Designing an antibody Fv against a cold shock domain protein

The site on this cold shock domain-containing protein from Chloroflexota posed a mixed chemical problem: aromatic rings lay among acidic and basic side chains, whose contacts with water a binder would have to replace. All structures and effects of sequence changes here were inferred by computation, not measured.

Target: MHEYRDRTSECQRCGIPFIWTAGEQRAAGGIEPTRRLCPACAQLLPAVSRERGLVKWYNLRRGYGFISRSTGEDLFFHRDALPADAGAIEPNLLLEYGIEHTAKGPQANQIRVLT

Starting Fv, numbered sequentially along each chain: VH: EVQLQESGPSLVKPSQTLSLTCSVTGDSISLDLWSWIRKFPGNKLEYMGYINYDGKTEYHPSLKSRISITRDTSKNQHYLQLSSVTTEDTATYYCANLYTFYWGEGTLVTVSA VL: DIVLTQSPATLSVTPGDSVSLSCRASQSVRRKLHWYQQKSHESPRLLIKYASSSVSGIPSRFSGSGSGTDFTLSINSVETEDFGMYFCQQDKTAPLTFGGGTKLEIK

Folding the sequences together gives this model.
């Protein structure tokens, strides 16, 4: 049984104090976000939702590939979303990434390679 | 190397359907996002729509009622159909790969009585 | 639709000059802004992708900058082969849209 109560925090973007309510904490399972943002700043920034998935294939010459996801259809990524120190990108490499919705469909962004 | 080539009639009468083929060599279209773009007289470019690797399409809202983009992966081709054309549809039509940003050579289509 | 406004419409320069071409978006496209060159009777060629990322085979005198709504293509020391049309294009928000173009011509 988890008991939550309202907490005062400071926005890491604008510095104003704000309340992280007991209800919000319960909905998040008590997991504190990596960046503490007030409601206004959180609404101004895109939601950061990260997944983990496995490289399905990557075409080195074309500079893009796809990630197999347990949660949905394959996800496109371009090498420009890879970290500079990514190394060789091979099938079954574990990645962590965000998803950006674009005019060309969903794409992985801010990719990290997990070893 | 991926190469794209547009083909089809250069003259179409008003009210008819414009039909073009994009032939792709050097790769398979089942792995990419393929699109049609047109350039009007006066150098205005208009994006028309695409077909993705999974066969899903997205069309420019202004064309949605009269455009169809399809593919035949066994022939490595994708197709543009634009119905009920008018003289305002006169343009150079390009196929393009929106993942690699490569364009075909373009084909001029004139709509004239 | 996101409107991309390119300025100037025409830019007359002498080879060796350095120039900047502007593209402004009607709303943020973040970094999903790409630059193309199109010479007479040729198809468009990608110069810069994602606002500032280099493209293999494109001379280093071409560079891009900006994010959000204001973007610039810079050509350091224009060469005679650089004259032609330049377009910006966004793919952040459907439908994909192009700017009206800037013509780079010899003075």
């Amino acid at each position: 049984m988890h008991e939550y109560r309202d907490r005062t925090s400071e926005c890491q973007r604008c510095g104003i104090p704000f309340i992280w309510t007991a209800g919000e904490q319960r909905a998040a399972g008590g997991i504190e976000p990596t960046r503490r943002l007030c409601p206004a700043c959180a609404q101004l920034l895109p939601a950061v939702s990260r997944e983990r998935g496995l490289v399905k294939w990557y075409n080195l010459r074309r500079g893009y590939g796809f990630i197999s996801r347990s949660t949905g259809e394959d996800l496109f990524f371009h090498r420009d979303a890879l970290p500079a120190d990514a190394g060789a990108i091979e099938p079954n490499l574990l990645l962590e990434y965000g998803i950006e919705h674009t005019a060309k469909g969903p794409q992985a962004n801010q990719i990290r390679v997990l070893t | 190397e991926v190469q794209l080539q547009e083909s089809g009639p250069s003259l179409v009468k008003p009210s008819q359907t414009l039909s073009l083929t994009c032939s792709v060599t050097g790769d398979s279209i089942s792995l990419d996002l393929w699109s049609w773009i047109r350039k009007f007289p006066g150098n205005k470019l208009e994006y028309m729509g695409y077909i993705n690797y999974d066969g899903k399409t997205e069309y420019h809202p202004s064309l949605k009622s009269r455009i169809s983009i399809t593919r035949d992966t066994s022939k490595n081709q994708h197709y543009l159909q634009l119905s009920s054309v008018t003289t305002e549809d006169t343009a150079t039509y390009y196929c393009a790969n929106l993942y690699t940003f490569y364009w075909g050579e373009g084909t001029l289509v004139t709509v004239s009585a | 639709d996101i409107v991309l406004t390119q300025s100037p419409a025409t830019l007359s320069v002498t080879p060796g000059d350095s120039v900047s071409l502007s593209c402004r978006a009607s709303q943020s496209v973040r970094r999903k802004l790409h630059w193309y060159q199109q010479k007479s009777h040729e198809s468009p060629r990608l110069l810069i992708k994602y606002a500032s990322s280099s493209v293999s085979g494109i001379p280093s005198r071409f560079s891009g900058s900006g994010s959000g709504t204001d973007f610039t293509l810079s050509i350091n020391s224009v060469e005679t082969e650089d004259f032609g049309m330049y377009f910006c294009q966004q793919d952040k928000t459907a439908p994909l849209t192009f700017g009206g173009g800037t013509k780079l011509e010899i003075k």

The first mutant changed light-chain Lys32 to His in a starting design that had no reliable pose. In predicted binding, it was an improvement and became the current lead. His32 lay against target Glu100 and hydrogen-bonded to it, so a compact polar ring may have helped seat the loop.

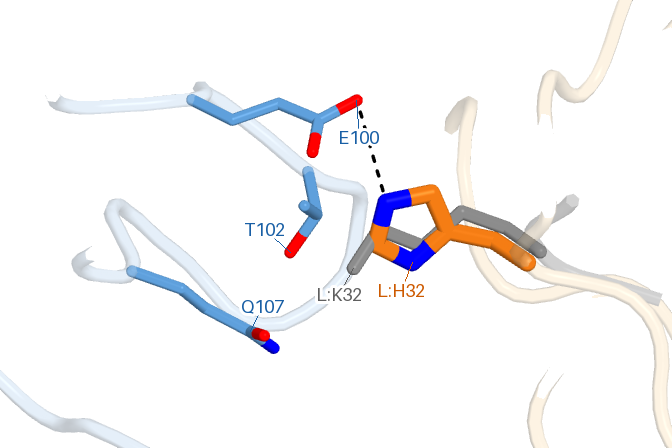
Light-chain Lys32 to His near target Glu100, Thr102 and Gln107, with the old side chain gray, the new one orange and the target blue. Throughout, dashed lines are the polar contacts of just the one model drawn; only those that persist from model to model count as bonds in the text.

Next came heavy-chain Tyr53 to Val and light-chain Leu96 to Ile; the old residues rested on target Phe66 and Ala103, respectively. This mutant was predicted to bind better and was kept. Val53 made no lasting contact and Ile96 only grazed target Ala103 and Lys104, leaving the gain unexplained.

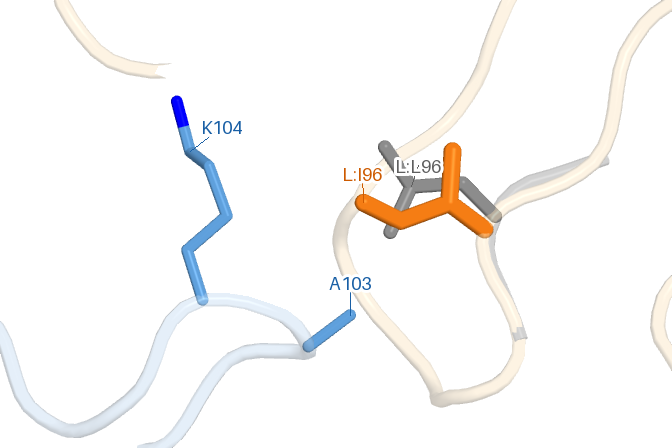
Light-chain Leu96 to Ile beside target Ala103 and Lys104.

Heavy-chain Ser28 to Asp and Tyr50 to Arg were combined with light-chain Arg30 to His. Ser28 had no stable contact, Tyr50 lay against target Lys104, and Arg30 salt-bridged target Glu100. Predicted affinity fell sharply, and no reliable pose remained. Placing a positive charge beside Lys104 and giving up the salt bridge were both plausible causes.

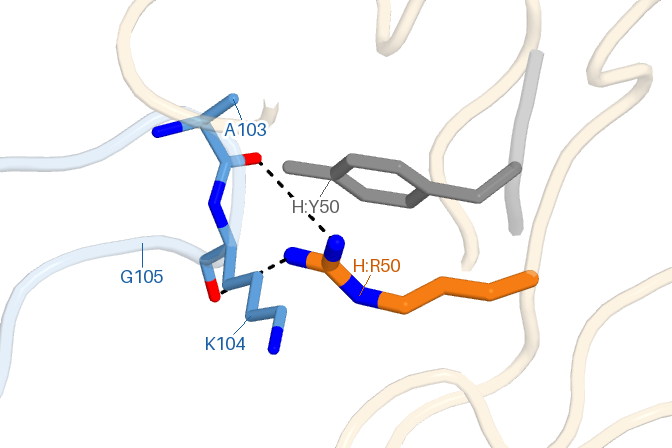
Heavy-chain Tyr50 to Arg near target Ala103, Lys104 and Gly105.

Heavy-chain Leu98 to Glu came with light-chain Ala94 to Ser. Leu98 had packed and made a backbone hydrogen bond with target Lys104, while Ala94 contacted target Ala103. The pair was classed as affinity-enhancing in the model and carried forward. Glu98 kept both interactions and added a salt bridge to Lys104, the likeliest benefit, since Ser94 hardly reached Ala103.

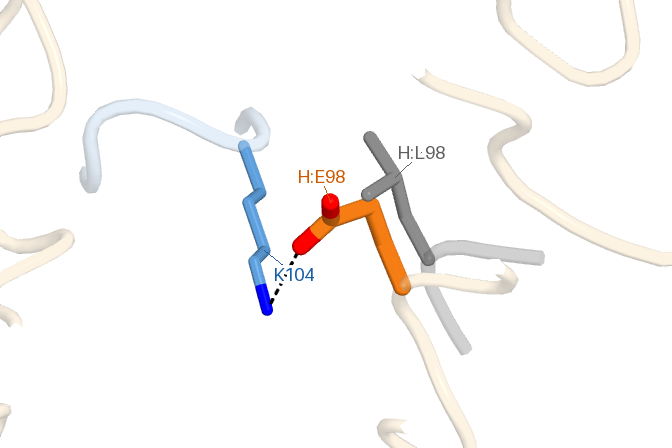
Heavy-chain Leu98 to Glu beside target Lys104.

Three heavy-chain changes followed: Asp54 to Asn, Glu58 to Asn and Phe101 to Asp. Asp54 sat near target Glu73, Glu58 had no regular partner, and Phe101 brushed target Lys104. Predicted binding improved, making this the current lead. The new side chains touched little, but Asn54 probably relieved repulsion from Glu73. Heavy-chain Thr100 and Tyr102 also picked up target Arg62, while heavy-chain Asp27 lost it.

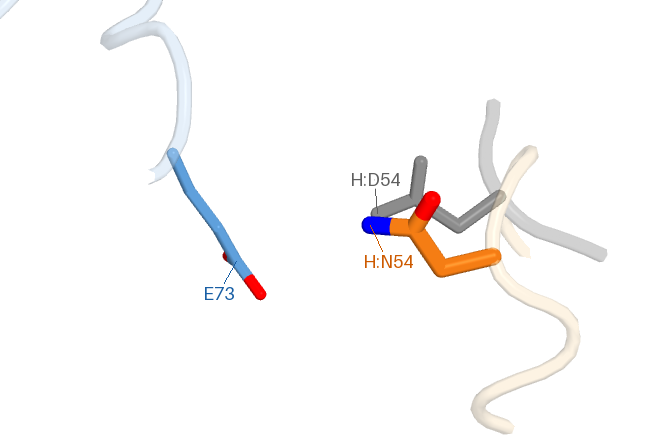
Heavy-chain Asp54 to Asn beside target Glu73.

Another mutant joined heavy-chain Trp34 to Asp and Thr100 to Glu with light-chain Thr93 to Ile. Trp34 made no consistent contact, Thr93 skimmed target Ala103, and Thr100 had a backbone hydrogen bond with target Arg62 and leaned on target Tyr64. It was predicted to bind better and took the lead. Heavy-chain Glu100 retained those contacts, salt-bridged Arg62 and hydrogen-bonded to target Asn59 and Tyr64. That network probably drove the gain, as Asp34 and Ile93 added no contacts, though light-chain Lys92 also gained a salt bridge to target Glu100.

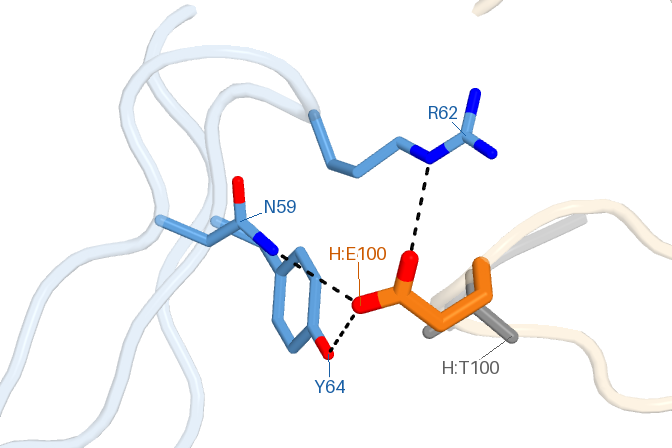
Heavy-chain Thr100 to Glu among target Asn59, Arg62 and Tyr64.

Heavy-chain Glu100 to Pro, at the center of that network, was paired with light-chain Asp91 to Ser, where Asp had salt-bridged target Lys104. Computed affinity dropped steeply. Pro100 lost the whole network, and Ser91 kept its backbone bond to target Ala103 but lacked the salt bridge. Both acids had faced positive charges, so either loss could have mattered.

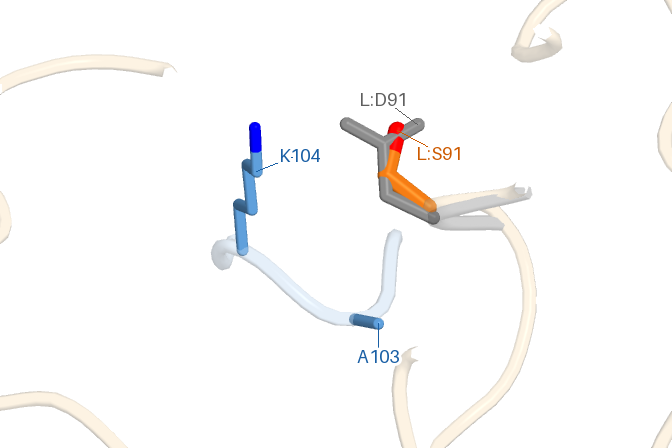
Light-chain Asp91 to Ser beside target Ala103 and Lys104.

Heavy-chain Tyr99 to Ile accompanied light-chain Ile96 to Pro. Tyr99 had nestled against target Tyr64, Phe66 and Phe76, and Ile96 by then against target Ala103 and Lys104. The prediction was affinity-reducing. Ile99 lost Phe66 and Pro96 lost Lys104. A broad ring probably covered the aromatic patch better, though proline may also have strained its loop.

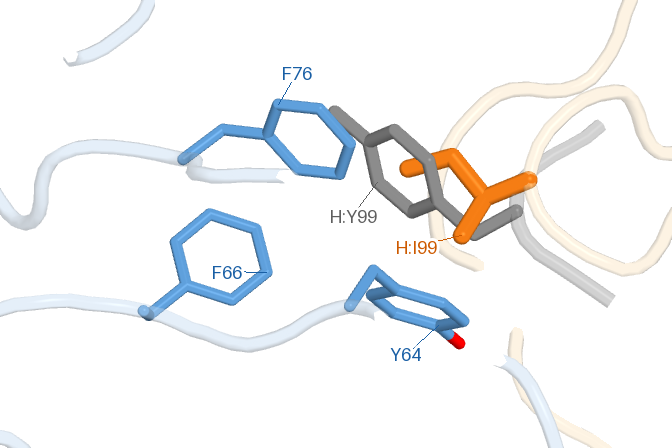
Heavy-chain Tyr99 to Ile facing target Tyr64, Phe66 and Phe76.

Then came heavy-chain Tyr50 to Gly with light-chain Arg31 to Leu. Tyr50 had hydrogen-bonded to the backbone of target Ala103 and flanked target Lys104; Arg31 had salt-bridged target Asp80. In modelled binding, this was a big step backward. Neither replacement held a contact, presumably because glycine has no side chain and leucine no charge.

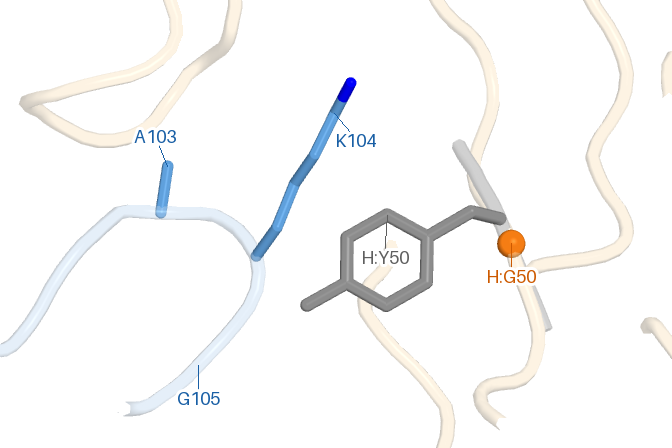
Heavy-chain Tyr50 to Gly near target Ala103, Lys104 and Gly105.

Heavy-chain Glu98 to Trp and Glu100 to Thr replaced the acids paired with target Lys104 and Arg62. The mutant was expected to bind worse. Trp98 still lay against Lys104, while Thr100 only grazed that lysine. Heavy-chain Tyr99 gained target His78 and the Arg62 backbone but left Phe66, and the new contacts apparently could not repay two lost salt bridges.

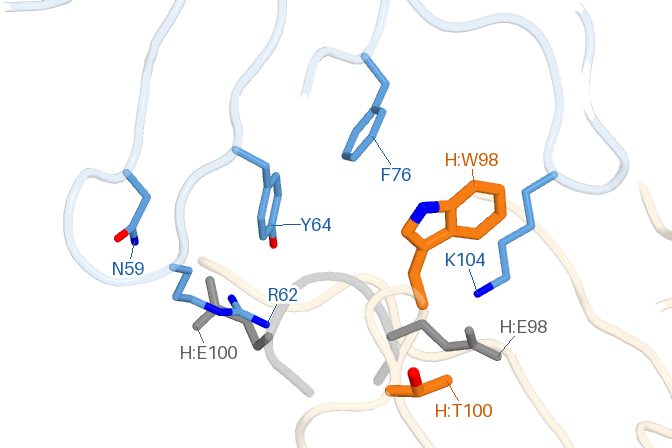
Heavy-chain Glu98 to Trp and Glu100 to Thr near target Asn59, Arg62, Tyr64 and Lys104.

Heavy-chain Leu33 to Val and Val53 to Ile went in with light-chain Arg31 to Phe. The old residues respectively flanked target Lys104, brushed Phe66 and salt-bridged Asp80. Predicted affinity fell a long way. Ile53 settled on Phe66, but Val33 no longer reached Lys104, and Phe31 merely skimmed target Glu100. Those two losses likely outweighed the extra packing.

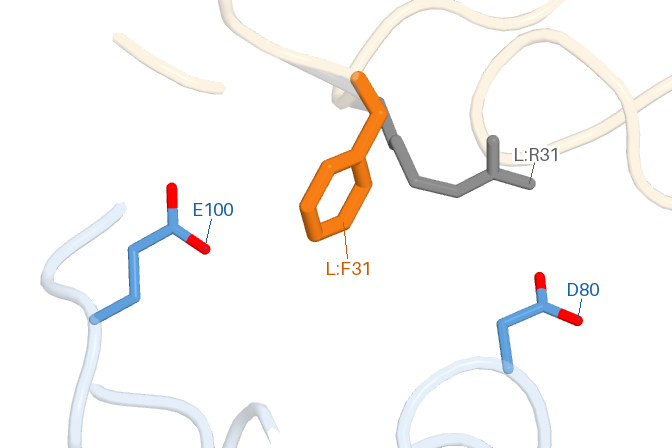
Light-chain Arg31 to Phe near target Asp80 and Glu100.

Heavy-chain Glu100 to Leu, again at the network around target Arg62, was tried with light-chain Ser53 to Arg, where Ser had hydrogen-bonded to target Asp80. The model classed this as strongly affinity-reducing. Leu100 touched Arg62 and Tyr64 without polar bonds. Arg53 salt-bridged Asp80, but light-chain Arg31 and Tyr50 lost that residue, suggesting that one partner had displaced others.

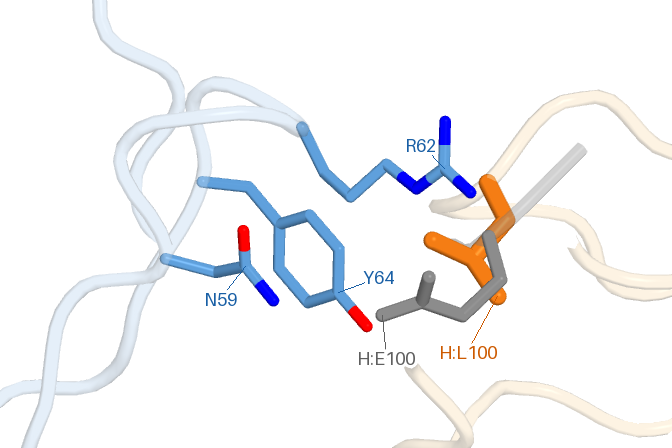
Heavy-chain Glu100 to Leu among target Asn59, Arg62 and Tyr64.

Heavy-chain Asn54 to Arg and Asn58 to Asp were combined with light-chain Tyr50 to His. In the current lead, Asn54 hydrogen-bonded to target Glu73, Asn58 grazed Ala103, and Tyr50 covered His78 and Asp80 while hydrogen-bonding to Gln107. Predicted binding took a step backward. Arg54 salt-bridged Glu73 and Asp58 still grazed Ala103, but His50 kept only Asp80, perhaps because its ring was too short.

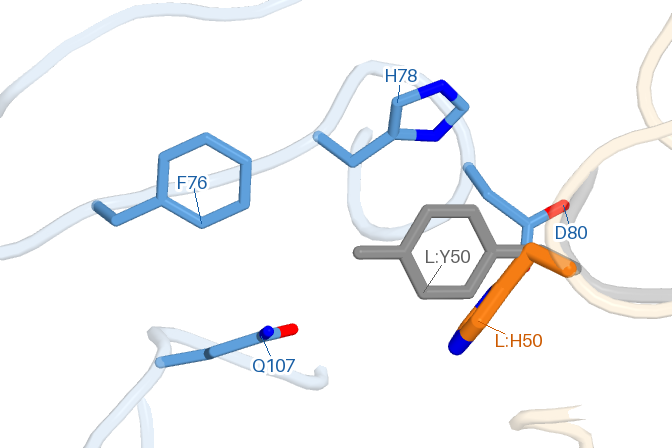
Light-chain Tyr50 to His near target His78, Asp80 and Gln107.

Heavy-chain Asn54 to Ser and Glu100 to Arg, plus light-chain Asp91 to Trp, altered the partners of target Glu73, Arg62 and Lys104. This mutant was predicted to bind much worse. Ser54 lost contact, Arg100 put like charge against Arg62, and Trp91 spread over target Thr102, Lys104 and Gln107 without a salt bridge. Light-chain Arg31 also lost target Asp80. Added bulk seemed a poor substitute for matched charges.

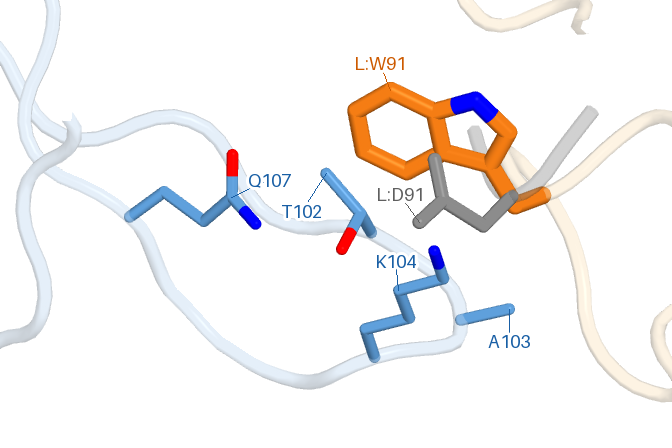
Light-chain Asp91 to Trp near target Thr102, Ala103, Lys104 and Gln107.

Heavy-chain Asn54 to Lys and light-chain Arg31 to Asn changed the residues bonded to target Glu73 and Asp80. Modelled affinity fell. Lys54 touched Glu73 without a hydrogen bond or salt bridge, and Asn31 offered Asp80 only a neutral hydrogen bond. Both pairings were probably weaker than before.

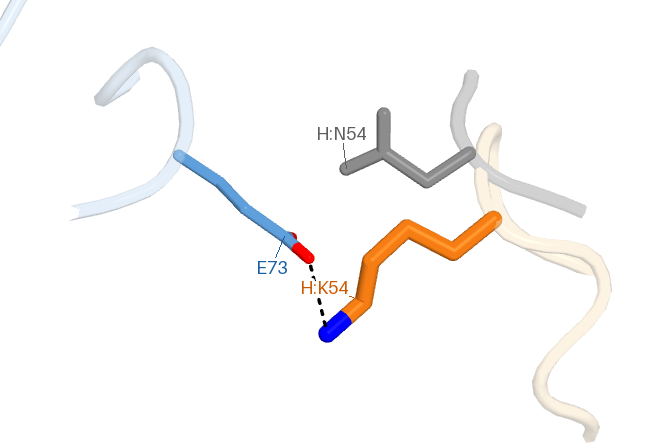
Heavy-chain Asn54 to Lys beside target Glu73.

Light-chain Ile96 to Gly removed a side chain resting on target Ala103 and Lys104. The change was predicted to be about affinity-neutral, and the current lead stayed. Gly96 hardly touched Ala103, but heavy-chain Tyr47 met Lys104 and light-chain Ser94 met Ala103, so neighbors may have compensated.

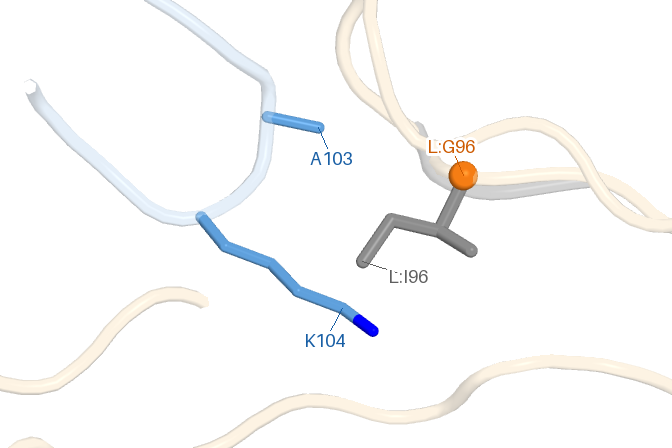
Light-chain Ile96 to Gly beside target Ala103 and Lys104.

The best design overall was the sixth mutant, with a confidently modelled interface and far better predicted binding than the start. It carried heavy-chain Asp34, Val53, Asn54, Asn58, Glu98, Glu100 and Asp101, and light-chain His32, Ile93, Ser94 and Ile96.

Final Fv: VH: EVQLQESGPSLVKPSQTLSLTCSVTGDSISLDLDSWIRKFPGNKLEYMGYINVNGKTNYHPSLKSRISITRDTSKNQHYLQLSSVTTEDTATYYCANEYEDYWGEGTLVTVSA VL: DIVLTQSPATLSVTPGDSVSLSCRASQSVRRHLHWYQQKSHESPRLLIKYASSSVSGIPSRFSGSGSGTDFTLSINSVETEDFGMYFCQQDKISPITFGGGTKLEIK

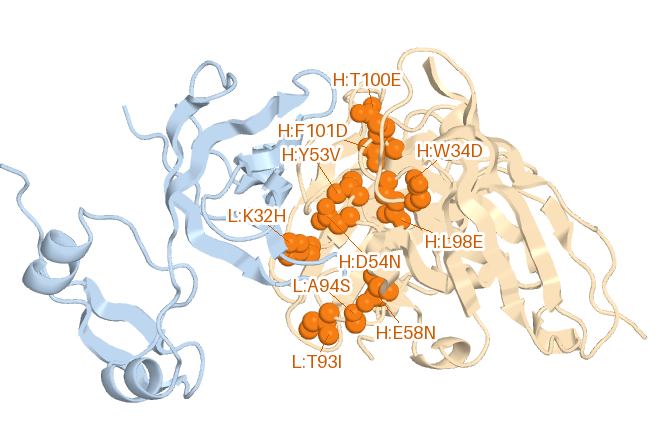
The final complex, with the target pale blue, the binder pale orange and side chains differing from the start as orange spheres.

Most changes came in groups, so individual credit remained uncertain, but the predictions favored matched charges. Target Lys104 suited acids at heavy-chain 98 and light-chain 91, flanked by heavy-chain Leu33 and Tyr50. Target Arg62, Asn59 and Tyr64 suited Glu at heavy-chain 100. Target Asp80 was best served by light-chain Arg31 and Ser53, target Glu100 by light-chain Arg30, His32 and Lys92, and target Glu73 by neutral heavy-chain Asn54.

The predictions also favored tyrosines at heavy-chain 99, over the target's aromatic patch, and at light-chain 50, across target His78 and Gln107, while light-chain 96 tolerated losing its side chain. They argued against shrinking those rings, trading paired charges for hydrophobic bulk, placing like charges together, or adding a salt bridge at the expense of existing contacts.